The target is a ubiquitin-like domain-containing protein from Lactococcus.

Target sequence: MFEITLVMQNDEMDIVIPKKVTFGRLRSLLRSLFLEHGNALPENILLKIQGKTVRLQDSDWLSDFGIGNGEKIEIVIGEGGES

Starting nanobody, numbered sequentially along the chain: EVQLVESGGGLVQPGGSLRLSCAASGRTSSILIMAWYRQAPGKGRELVAGIDLAGFIDYADSVKGRFTISRDNAKNTLYLQMNSLRPEDTAVYYCVADLYIWGPRGYYSDDPLEYWGQGTLVTVSS

Folding the sequences together gives this model.
Amino acid sequence: MFEITLVMQNDEMDIVIPKKVTFGRLRSLLRSLFLEHGNALPENILLKIQGKTVRLQDSDWLSDFGIGNGEKIEIVIGEGGES
Amino acid sequence: EVQLVESGGGLVQPGGSLRLSCAASGRTSSILIMAWYRQAPGKGRELVAGIDLAGFIDYADSVKGRFTISRDNAKNTLYLQMNSLRPEDTAVYYCVADLYIWGPRGYYSDDPLEYWGQGTLVTVSS
């Protein structure tokens, strides 16, 4: 399990995620977590890893991009893919 | 805090089937992942199968096609259907729950985030 910080709008929050996960799996997990707490996220959210310029595809493994404990991951909503 | 109680273990012949159950109680709304681990005599614990809050399922290669993990969210119960059992599946099977943190960064809790049941023994032998 990784402990990471999510950055969204005005908030940062800590979560624990599986060490071996694809972006697609992580995105679905995050949407389910936010929904459990009353916040619906769009299906097409993007994840931005602070300090890296790569955009993840659904089939990308997070471990392949060196993501570990203490990473900050920004949830990007409303970028060109929303509508 | 979560309590996990496994059941359904026992002695079965090779090729047989068993269904394991794990009842979860306590702060079950904070569970991110539920999983089955097993520990054979003289070996370390290994993941058998896991299911997360979004419904994603992962299986160890050694059990793919033979074991099926599922859960009943209304009853907070995790299941493992074990078919085509082999002697090498002999182990103590543990139910495990991994909880998540939900709060602002720096939120502090002394409670553990990983909870284990006491285990249920599965023996596959003639």
């Amino acid at each position: 399990m990784f402990e990471i910080t999510l950055v969204m709008q005005n908030d940062e929050m800590d979560i624990v995620i599986p060490k071996k996960v694809t972006f697609g799996r992580l995105r679905s997990l995050l949407r389910s977590l936010f929904l459990e707490h009353g916040n619906a996220l769009p299906e097409n959210i993007l994840l931005k890893i602070q300090g890296k310029t790569v955009r993840l595809q659904d089939s990308d493994w997070l471990s392949d991009f060196g993501i570990g404990n203490g990473e900050k991951i920004e949830i990007v909503i409303g970028e060109g893919g929303e509508s | 805090e979560v309590q996990l109680v496994e059941s359904g273990g026992g002695l079965v012949q090779p090729g047989g089937s068993l269904r394991l159950s794990c009842a979860a109680s306590g702060r079950t709304s904070s569970i991110l992942i539920m999983a089955w681990y097993r520990q054979a005599p003289g070996k370390g614990r290994e993941l058998v199968a896991g299911i997360d809050l979004a419904g994603f399922i992962d299986y160890a290669d050694s059990v793919k096609g033979r074991f099926t993990i599922s859960r009943d969210n209304a009853k907070n119960t995790l299941y493992l259907q074990m078919n085509s059992l082999r002697p090498e599946d002999t182990a103590v099977y543990y139910c495990v729950a991994d909880l998540y943190i939900w709060g602002p960064r720096g939120y502090y809790s002394d409670d553990p985030l990983e909870y284990w049941g006491q285990g249920t023994l599965v023996t596959v032998s003639s």

All structures and changes in binding described here come from a computational model, and none is measured experimentally.

## Mutant 1: F56Y+R105T

The binder's F56 lies in CDR2 and R105 in CDR3. Their contacts are unknown because the starting design cannot be placed reliably on the target. Predicted binding is essentially unchanged, so the start remains the running best. The mutant's placement is uncertain too.

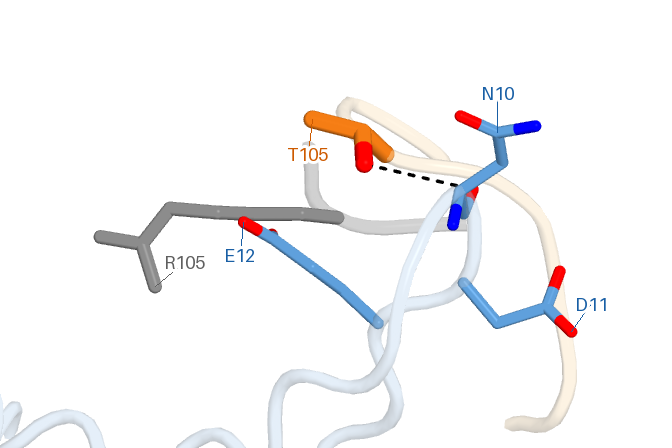
R105T near target N10, D11 and E12, with the old binder laid onto the new pose (old side chain gray, new one orange, target residues blue). Only one of the repeated predictions is pictured each time, with dashes for its possible hydrogen bonds; only those that persist from model to model count as bonds in the text.

## Mutant 2: A54G

This mutation removes the methyl group of CDR2's A54, which has no assignable partner. The calculation disfavors it. Glycine may loosen the loop, but there is no dependable pose to check this against.

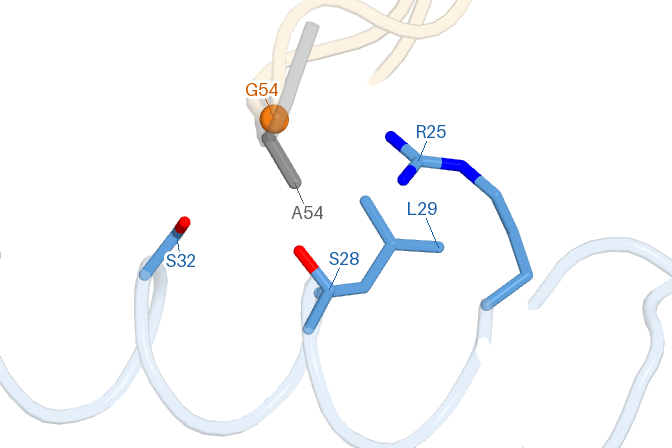
A54G beside target R25, S28, L29 and S32.

## Mutant 3: W102T

A small polar threonine replaces CDR3's W102, whose contacts are also undetermined. Predicted binding is weaker. The complex remains unresolved, so the loss of a broad packing surface is only a possible cause.

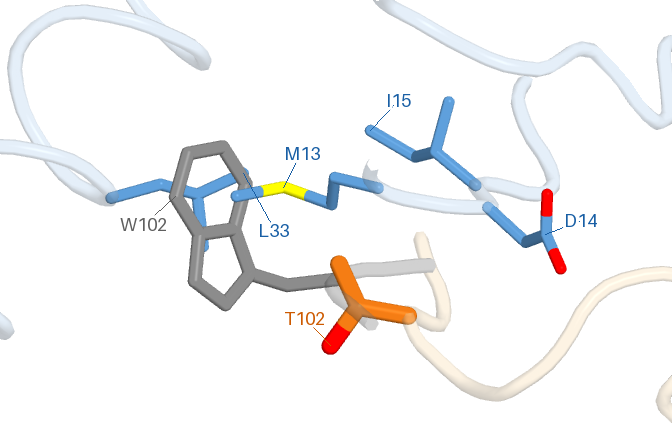
W102T near target M13, D14, I15 and L33, with the old binder laid onto the new pose.

## Mutant 4: W102H

The same tryptophan becomes histidine, a smaller aromatic residue. This mutant is inferior by the score and has no trustworthy pose. Together, the two replacements suggest that position 102 benefits from tryptophan's size or hydrophobicity.

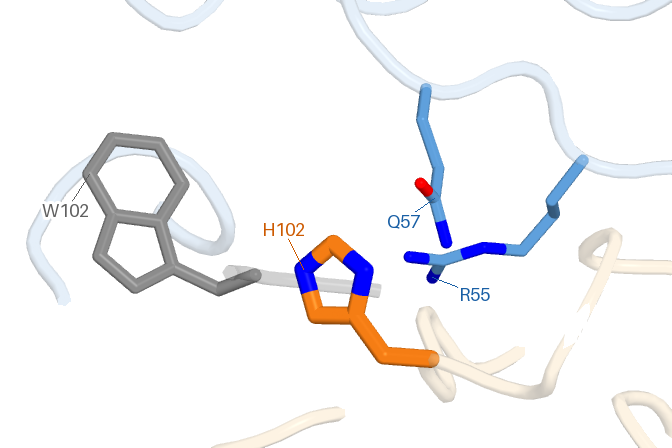
W102H near target R55 and Q57, with the old binder laid onto the new pose.

## Mutant 5: D52W+Y100T

CDR2 trades an acid for a bulky ring while CDR3 gives up a ring, both at positions without established partners. The pair is computed to be unfavorable. No reliable contacts emerge to explain this or to separate the mutations.

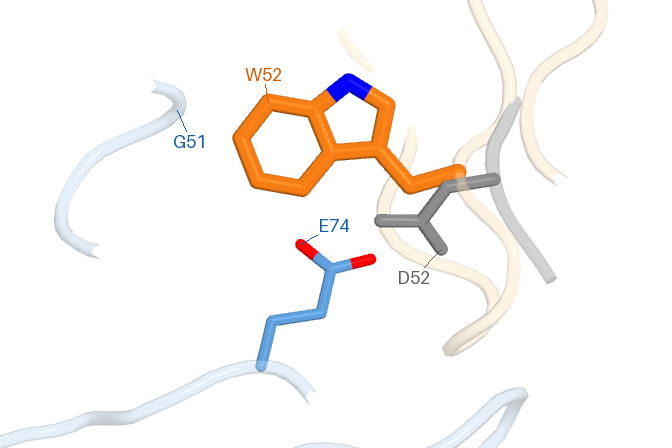
D52W near target G51 and E74, with the old binder laid onto the new pose.

## Mutant 6: L53H

Histidine replaces L53 in CDR2, another residue with unknown contacts. Predicted binding is improved, and L53H is carried forward into the running best.

The binder now has a credible pose. H53 hydrogen bonds to target S32 through both backbone and side chain, and rests against S32, L33 and E36 of a target helix. Histidine probably suits this partly polar surface because it can pack while making a side-chain hydrogen bond that leucine cannot.

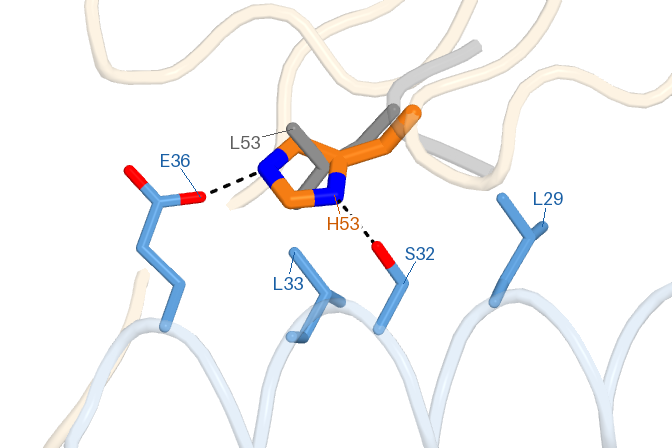
L53H beside target L29, S32, L33 and E36.

## Mutant 7: I101K

In CDR3, lysine replaces I101, which only grazes target D14. Predicted binding is much weaker, and the binder can no longer be placed with confidence. A nearby acid is apparently not enough to make lysine useful. The branched isoleucine may help shape the loop.

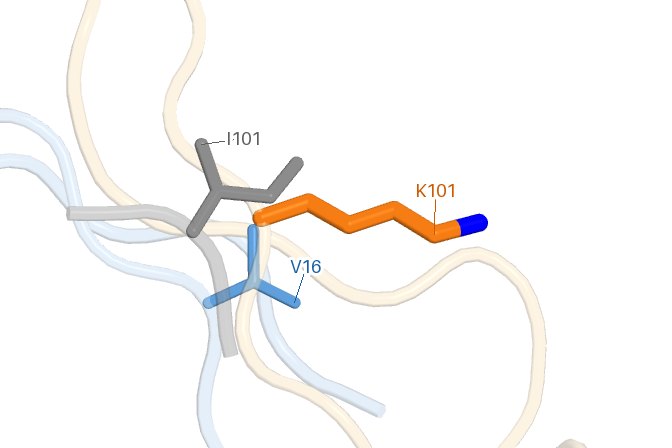
I101K near target V16, with the mutant laid onto the earlier pose.

## Mutant 8: D98Y

D98, near the start of CDR3, has only marginal contact with target M1. Its replacement by tyrosine is favored by the calculation, making L53H+D98Y the running best.

Y98 lies against target M1 and V16, hydrophobic residues that likely suit a ring better than a carboxylate. Further along the loop, W102 gains packing and a hydrogen bond with target D11, and R105 meets target V7, suggesting that CDR3 as a whole seats better.

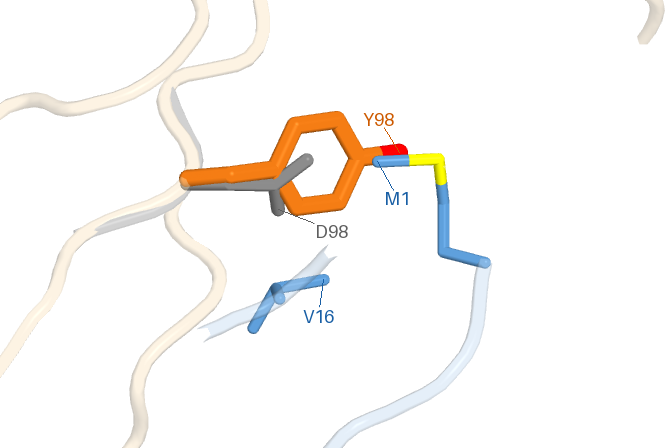
D98Y near target M1 and V16, with the old binder laid onto the new pose.

## Mutant 9: G106Y+Y107S

In CDR3, the backbone of G106 hydrogen bonds to target E12, which Y107 just brushes. The double mutation is computed to be strongly unfavorable.

Neither new residue keeps a consistent contact. Binder W102 also loses target D11, and R105 loses its packing against target V7. A bulky residue at 106 may distort a turn that needs glycine, though the two mutations are not tested separately.

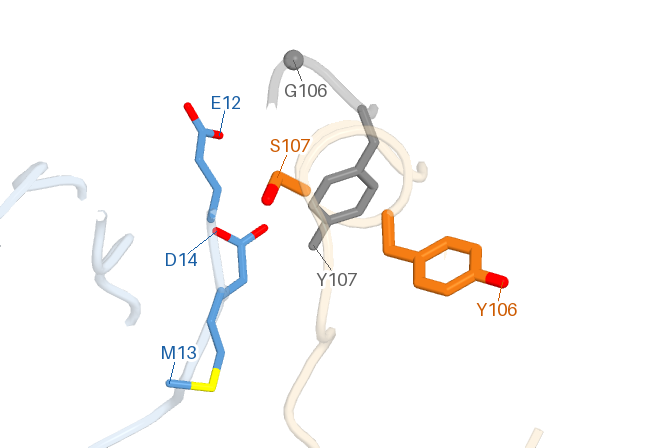
G106Y+Y107S near target E12, M13 and D14, with the old binder laid onto the new pose.

## Mutant 10: A54F+I101F

Phenylalanine replaces both CDR2's A54, which sits against target S28, and CDR3's I101, which pairs backbone to backbone with target D14. Predicted binding is greatly reduced.

F101 keeps the backbone bond, and F54 reaches target L29, S32 and L33, but binder H53 loses its hydrogen bonds and packing with target S32. The ring at 54 may crowd out its neighbor, although F101 could also contribute.

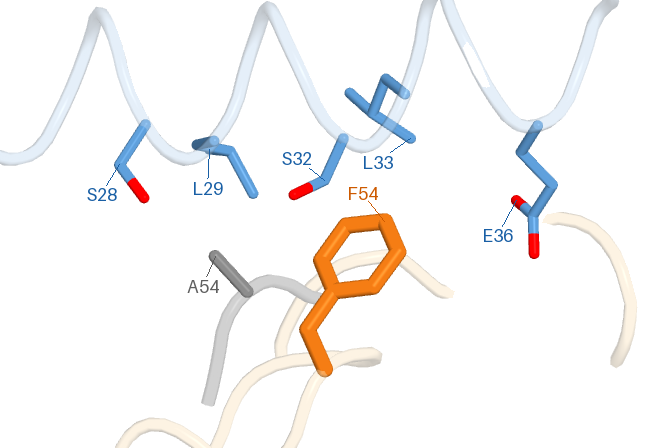
A54F beside target S28, L29, S32, L33 and E36.

## Mutant 11: L99D

This mutation puts an acid in place of CDR3's L99, which lightly contacts target D14, I15 and V16. The mutant is far inferior by the score and has no reliable placement. Aspartate may be repelled by target D14, or be costly to shield from water beside target V16.

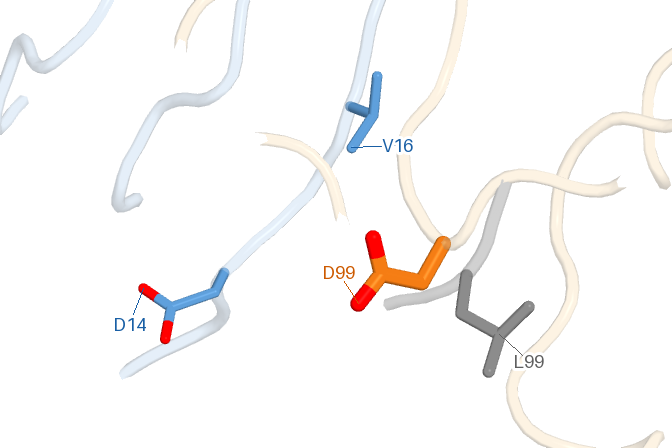
L99D near target D14 and V16, with the mutant laid onto the earlier pose.

## Mutant 12: D52Y

D52 in CDR2 forms a salt bridge with target R25 and leans on target L29. With tyrosine here, predicted binding is weaker.

Y52 contacts target P18, R25 and L29, and binder I33 also gains packing against P18. However, the salt bridge disappears, along with the hold of binder H53 on target S32. The added packing seems not to repay the lost polar interactions.

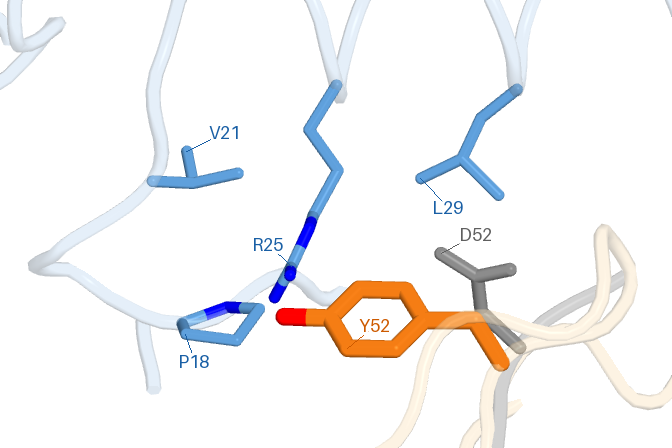
D52Y beside target P18, V21, R25 and L29.

## Mutant 13: D58S+G106H

CDR2's D58 provides a second salt bridge to target R25, while CDR3's G106 makes a backbone hydrogen bond to target E12. The calculation strongly disfavors replacing them with serine and histidine.

Neither new residue engages the target consistently. Binder H53 loses its backbone bond to target S32, and W102 loses target D11. Removing the charge pair, disturbing the glycine's backbone shape, or both could be responsible.

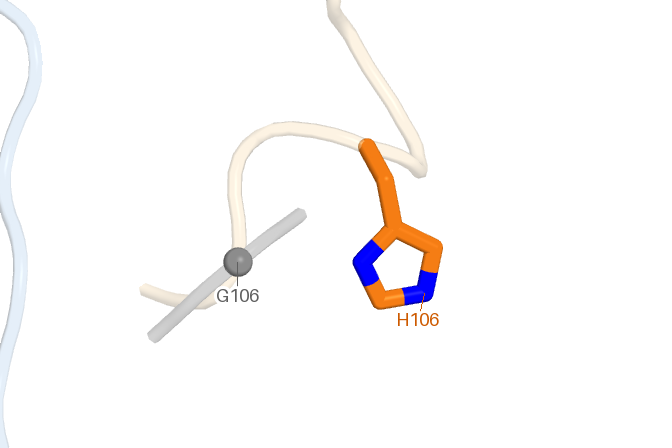
G106H, with the old binder laid onto the new pose and no target residue close enough to draw.

## Mutant 14: W102Y+G103L

In CDR3, W102 nestles among target M8, D11, M13, L33, F34 and H37 and hydrogen bonds to D11. Its neighbor G103 pairs with the backbone of target E12. Predicted binding is much weaker for the double mutant.

L103 preserves the backbone pairing. Y102 hydrogen bonds to target D11 and N39 but no longer reaches M8 or L33, and binder H53 loses several helix contacts. A smaller ring may fill the site less well, consistent with the earlier replacements of W102, but leucine's share is unknown.

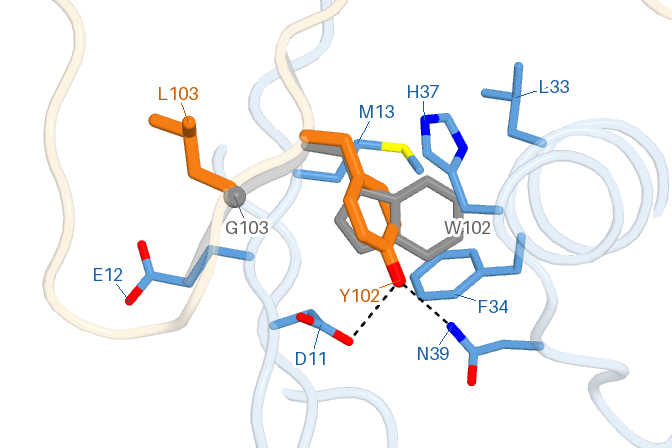
W102Y+G103L among target D11, E12, M13, L33, F34, H37 and N39.

## Mutant 15: Y100R

Arginine replaces CDR3's Y100, which covers target M13, I15 and L33. The change is computed to be highly unfavorable, and the pose becomes uncertain. These target residues form a hydrophobic patch between strand and helix, probably a poor place to bury a charge.

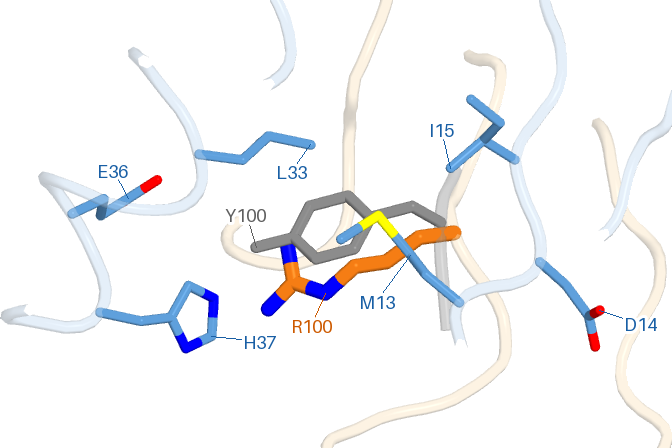
Y100R near target M13, I15, L33 and H37, with the mutant laid onto the earlier pose.

## Mutant 16: I33H+R105Y

The binder's I33, in CDR1, skims target M1, V16, I17 and P18. In CDR3, R105 lies against target V7 and D11 and pairs with the backbone of target N10. Predicted binding is sharply reduced by the two mutations.

H33 contacts target M1 and hydrogen bonds to the backbone of target V16, but Y105 retains only a glancing contact with N10. Binder H53 loses its backbone bond to target S32, and W102 loses target D11. The gains in CDR1 are plausibly outweighed by these losses.

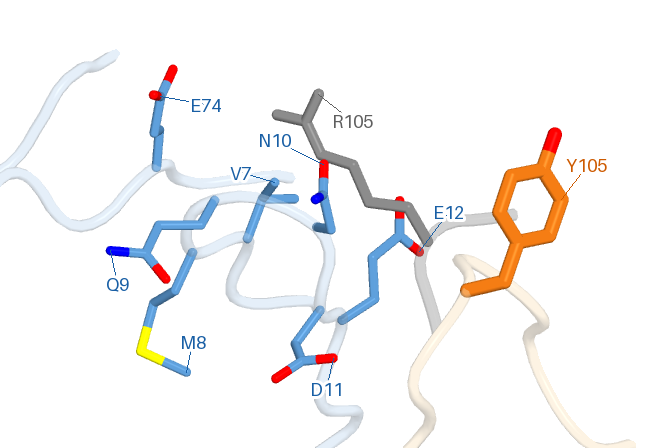
R105Y beside target V7, M8, Q9, N10, D11 and E12.

## Mutant 17: Y98L

Leucine replaces the CDR3 tyrosine that rests on target M1 and V16. This mutant is far inferior by the score, so Y98 stays.

L98 touches the same two residues, and binder framework residue Y37 now meets target M1. Yet W102 loses target D11, and H53 its backbone bond to target S32. Local contacts do not explain the drop, but the larger ring may help position the binder.

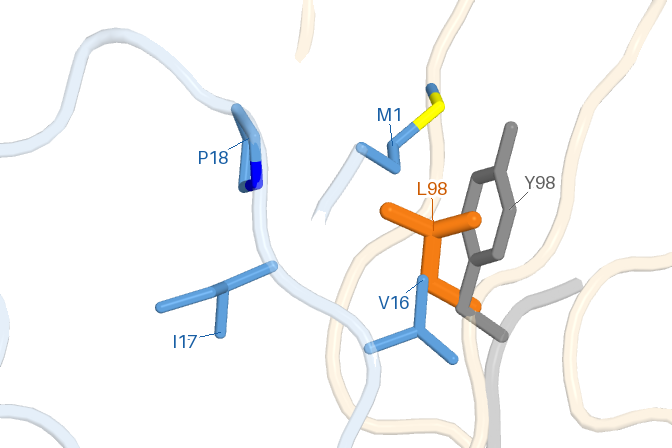
Y98L beside target M1, V16, I17 and P18.

## Mutant 18: Y100I+G106Y

Both mutations fall in CDR3, where Y100 covers target M13, I15 and L33 and G106 bonds to target E12. The pair is strongly disfavored by the calculation.

I100 keeps all three packing partners, whereas Y106 has no lasting contact. Binder W102 and R105 lose their hold on target D11 and V7, respectively. The same losses accompany G106Y in mutant 9, which casts suspicion on that mutation without isolating it.

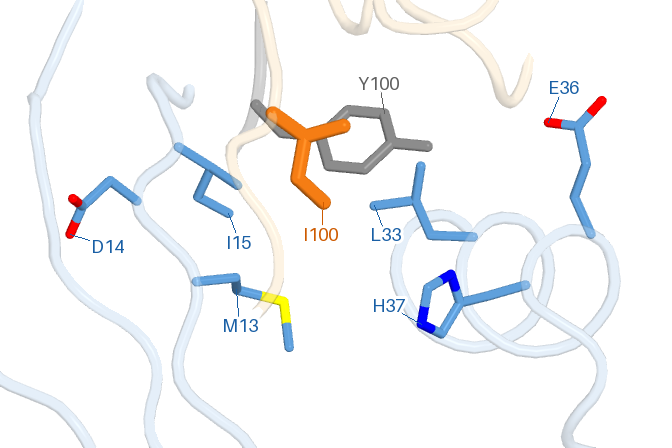
Y100I beside target M13, I15, L33 and H37.

## Mutant 19: G103R+Y107S

In CDR3, G103 pairs backbone to backbone with target E12, which Y107 scarcely reaches. With arginine and serine in their places, predicted binding is stronger, and both mutations join the running best.

R103 keeps the backbone bond, lies along target E12 and forms salt bridges with target E12 and D14, while S107 remains peripheral. Binder R105 gains packing against E12, although W102 loses its hydrogen bond to target D11 and its contact with target L33. Charge pairing with the acidic strand is the likeliest benefit, but neither mutation is tested alone.

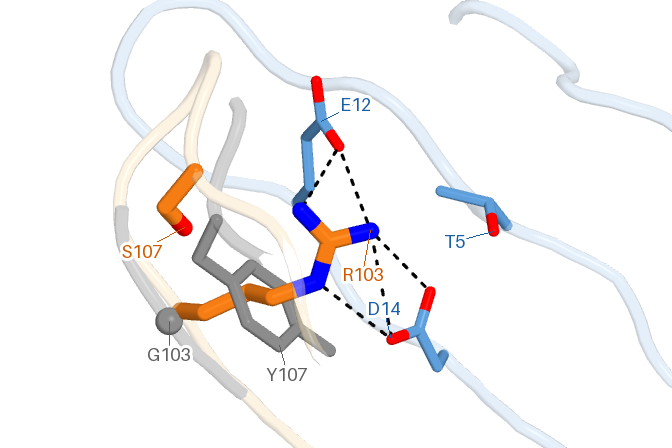
G103R+Y107S beside target T5, E12 and D14.

## The final design

The overall best is L53H+D98Y+G103R+Y107S. Its predicted binding is much stronger than that of the start, and its interface is modelled with confidence.

Final sequence: EVQLVESGGGLVQPGGSLRLSCAASGRTSSILIMAWYRQAPGKGRELVAGIDHAGFIDYADSVKGRFTISRDNAKNTLYLQMNSLRPEDTAVYYCVAYLYIWRPRGSYSDDPLEYWGQGTLVTVSS

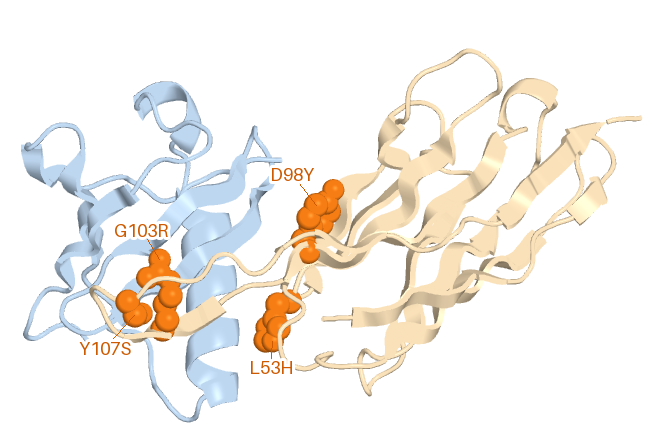
The final complex, with the target pale blue, the binder pale orange and side chains that differ from the start as orange spheres.

## What the target wants from a binder

The predictions favor a binder that holds the target's helix with CDR2 and follows its acidic strand with CDR3. On the helix, they favor acids at binder positions 52 and 58 to pair with target R25, and histidine at 53 to hydrogen bond with target S32 and E36. The binder's L32, small A54 and aromatic F56 supply the surrounding packing.

Along the strand and adjoining loop, binder residues 101, 103 and 105 pair with the backbones of target D14, E12 and N10. The favored design has arginine at 103 facing the two acids, and another at 105 reaching the backbones of target M8 and Q9. Large aromatics suit the hydrophobic patches: Y98 on target M1 and V16, Y100 on target M13, I15 and L33, and W102 against target M13, F34 and H37.

The calculation disfavors the charges tried at binder positions 99 to 101, smaller residues at 98 or 102, glycine at 54 and tyrosine at 52. Bulk at 54 or 106 also looks risky, though that evidence comes only from double mutants. Extra contacts at one position often come with losses elsewhere, so the predictions favor additions that leave both the helix contacts and the backbone pairing intact.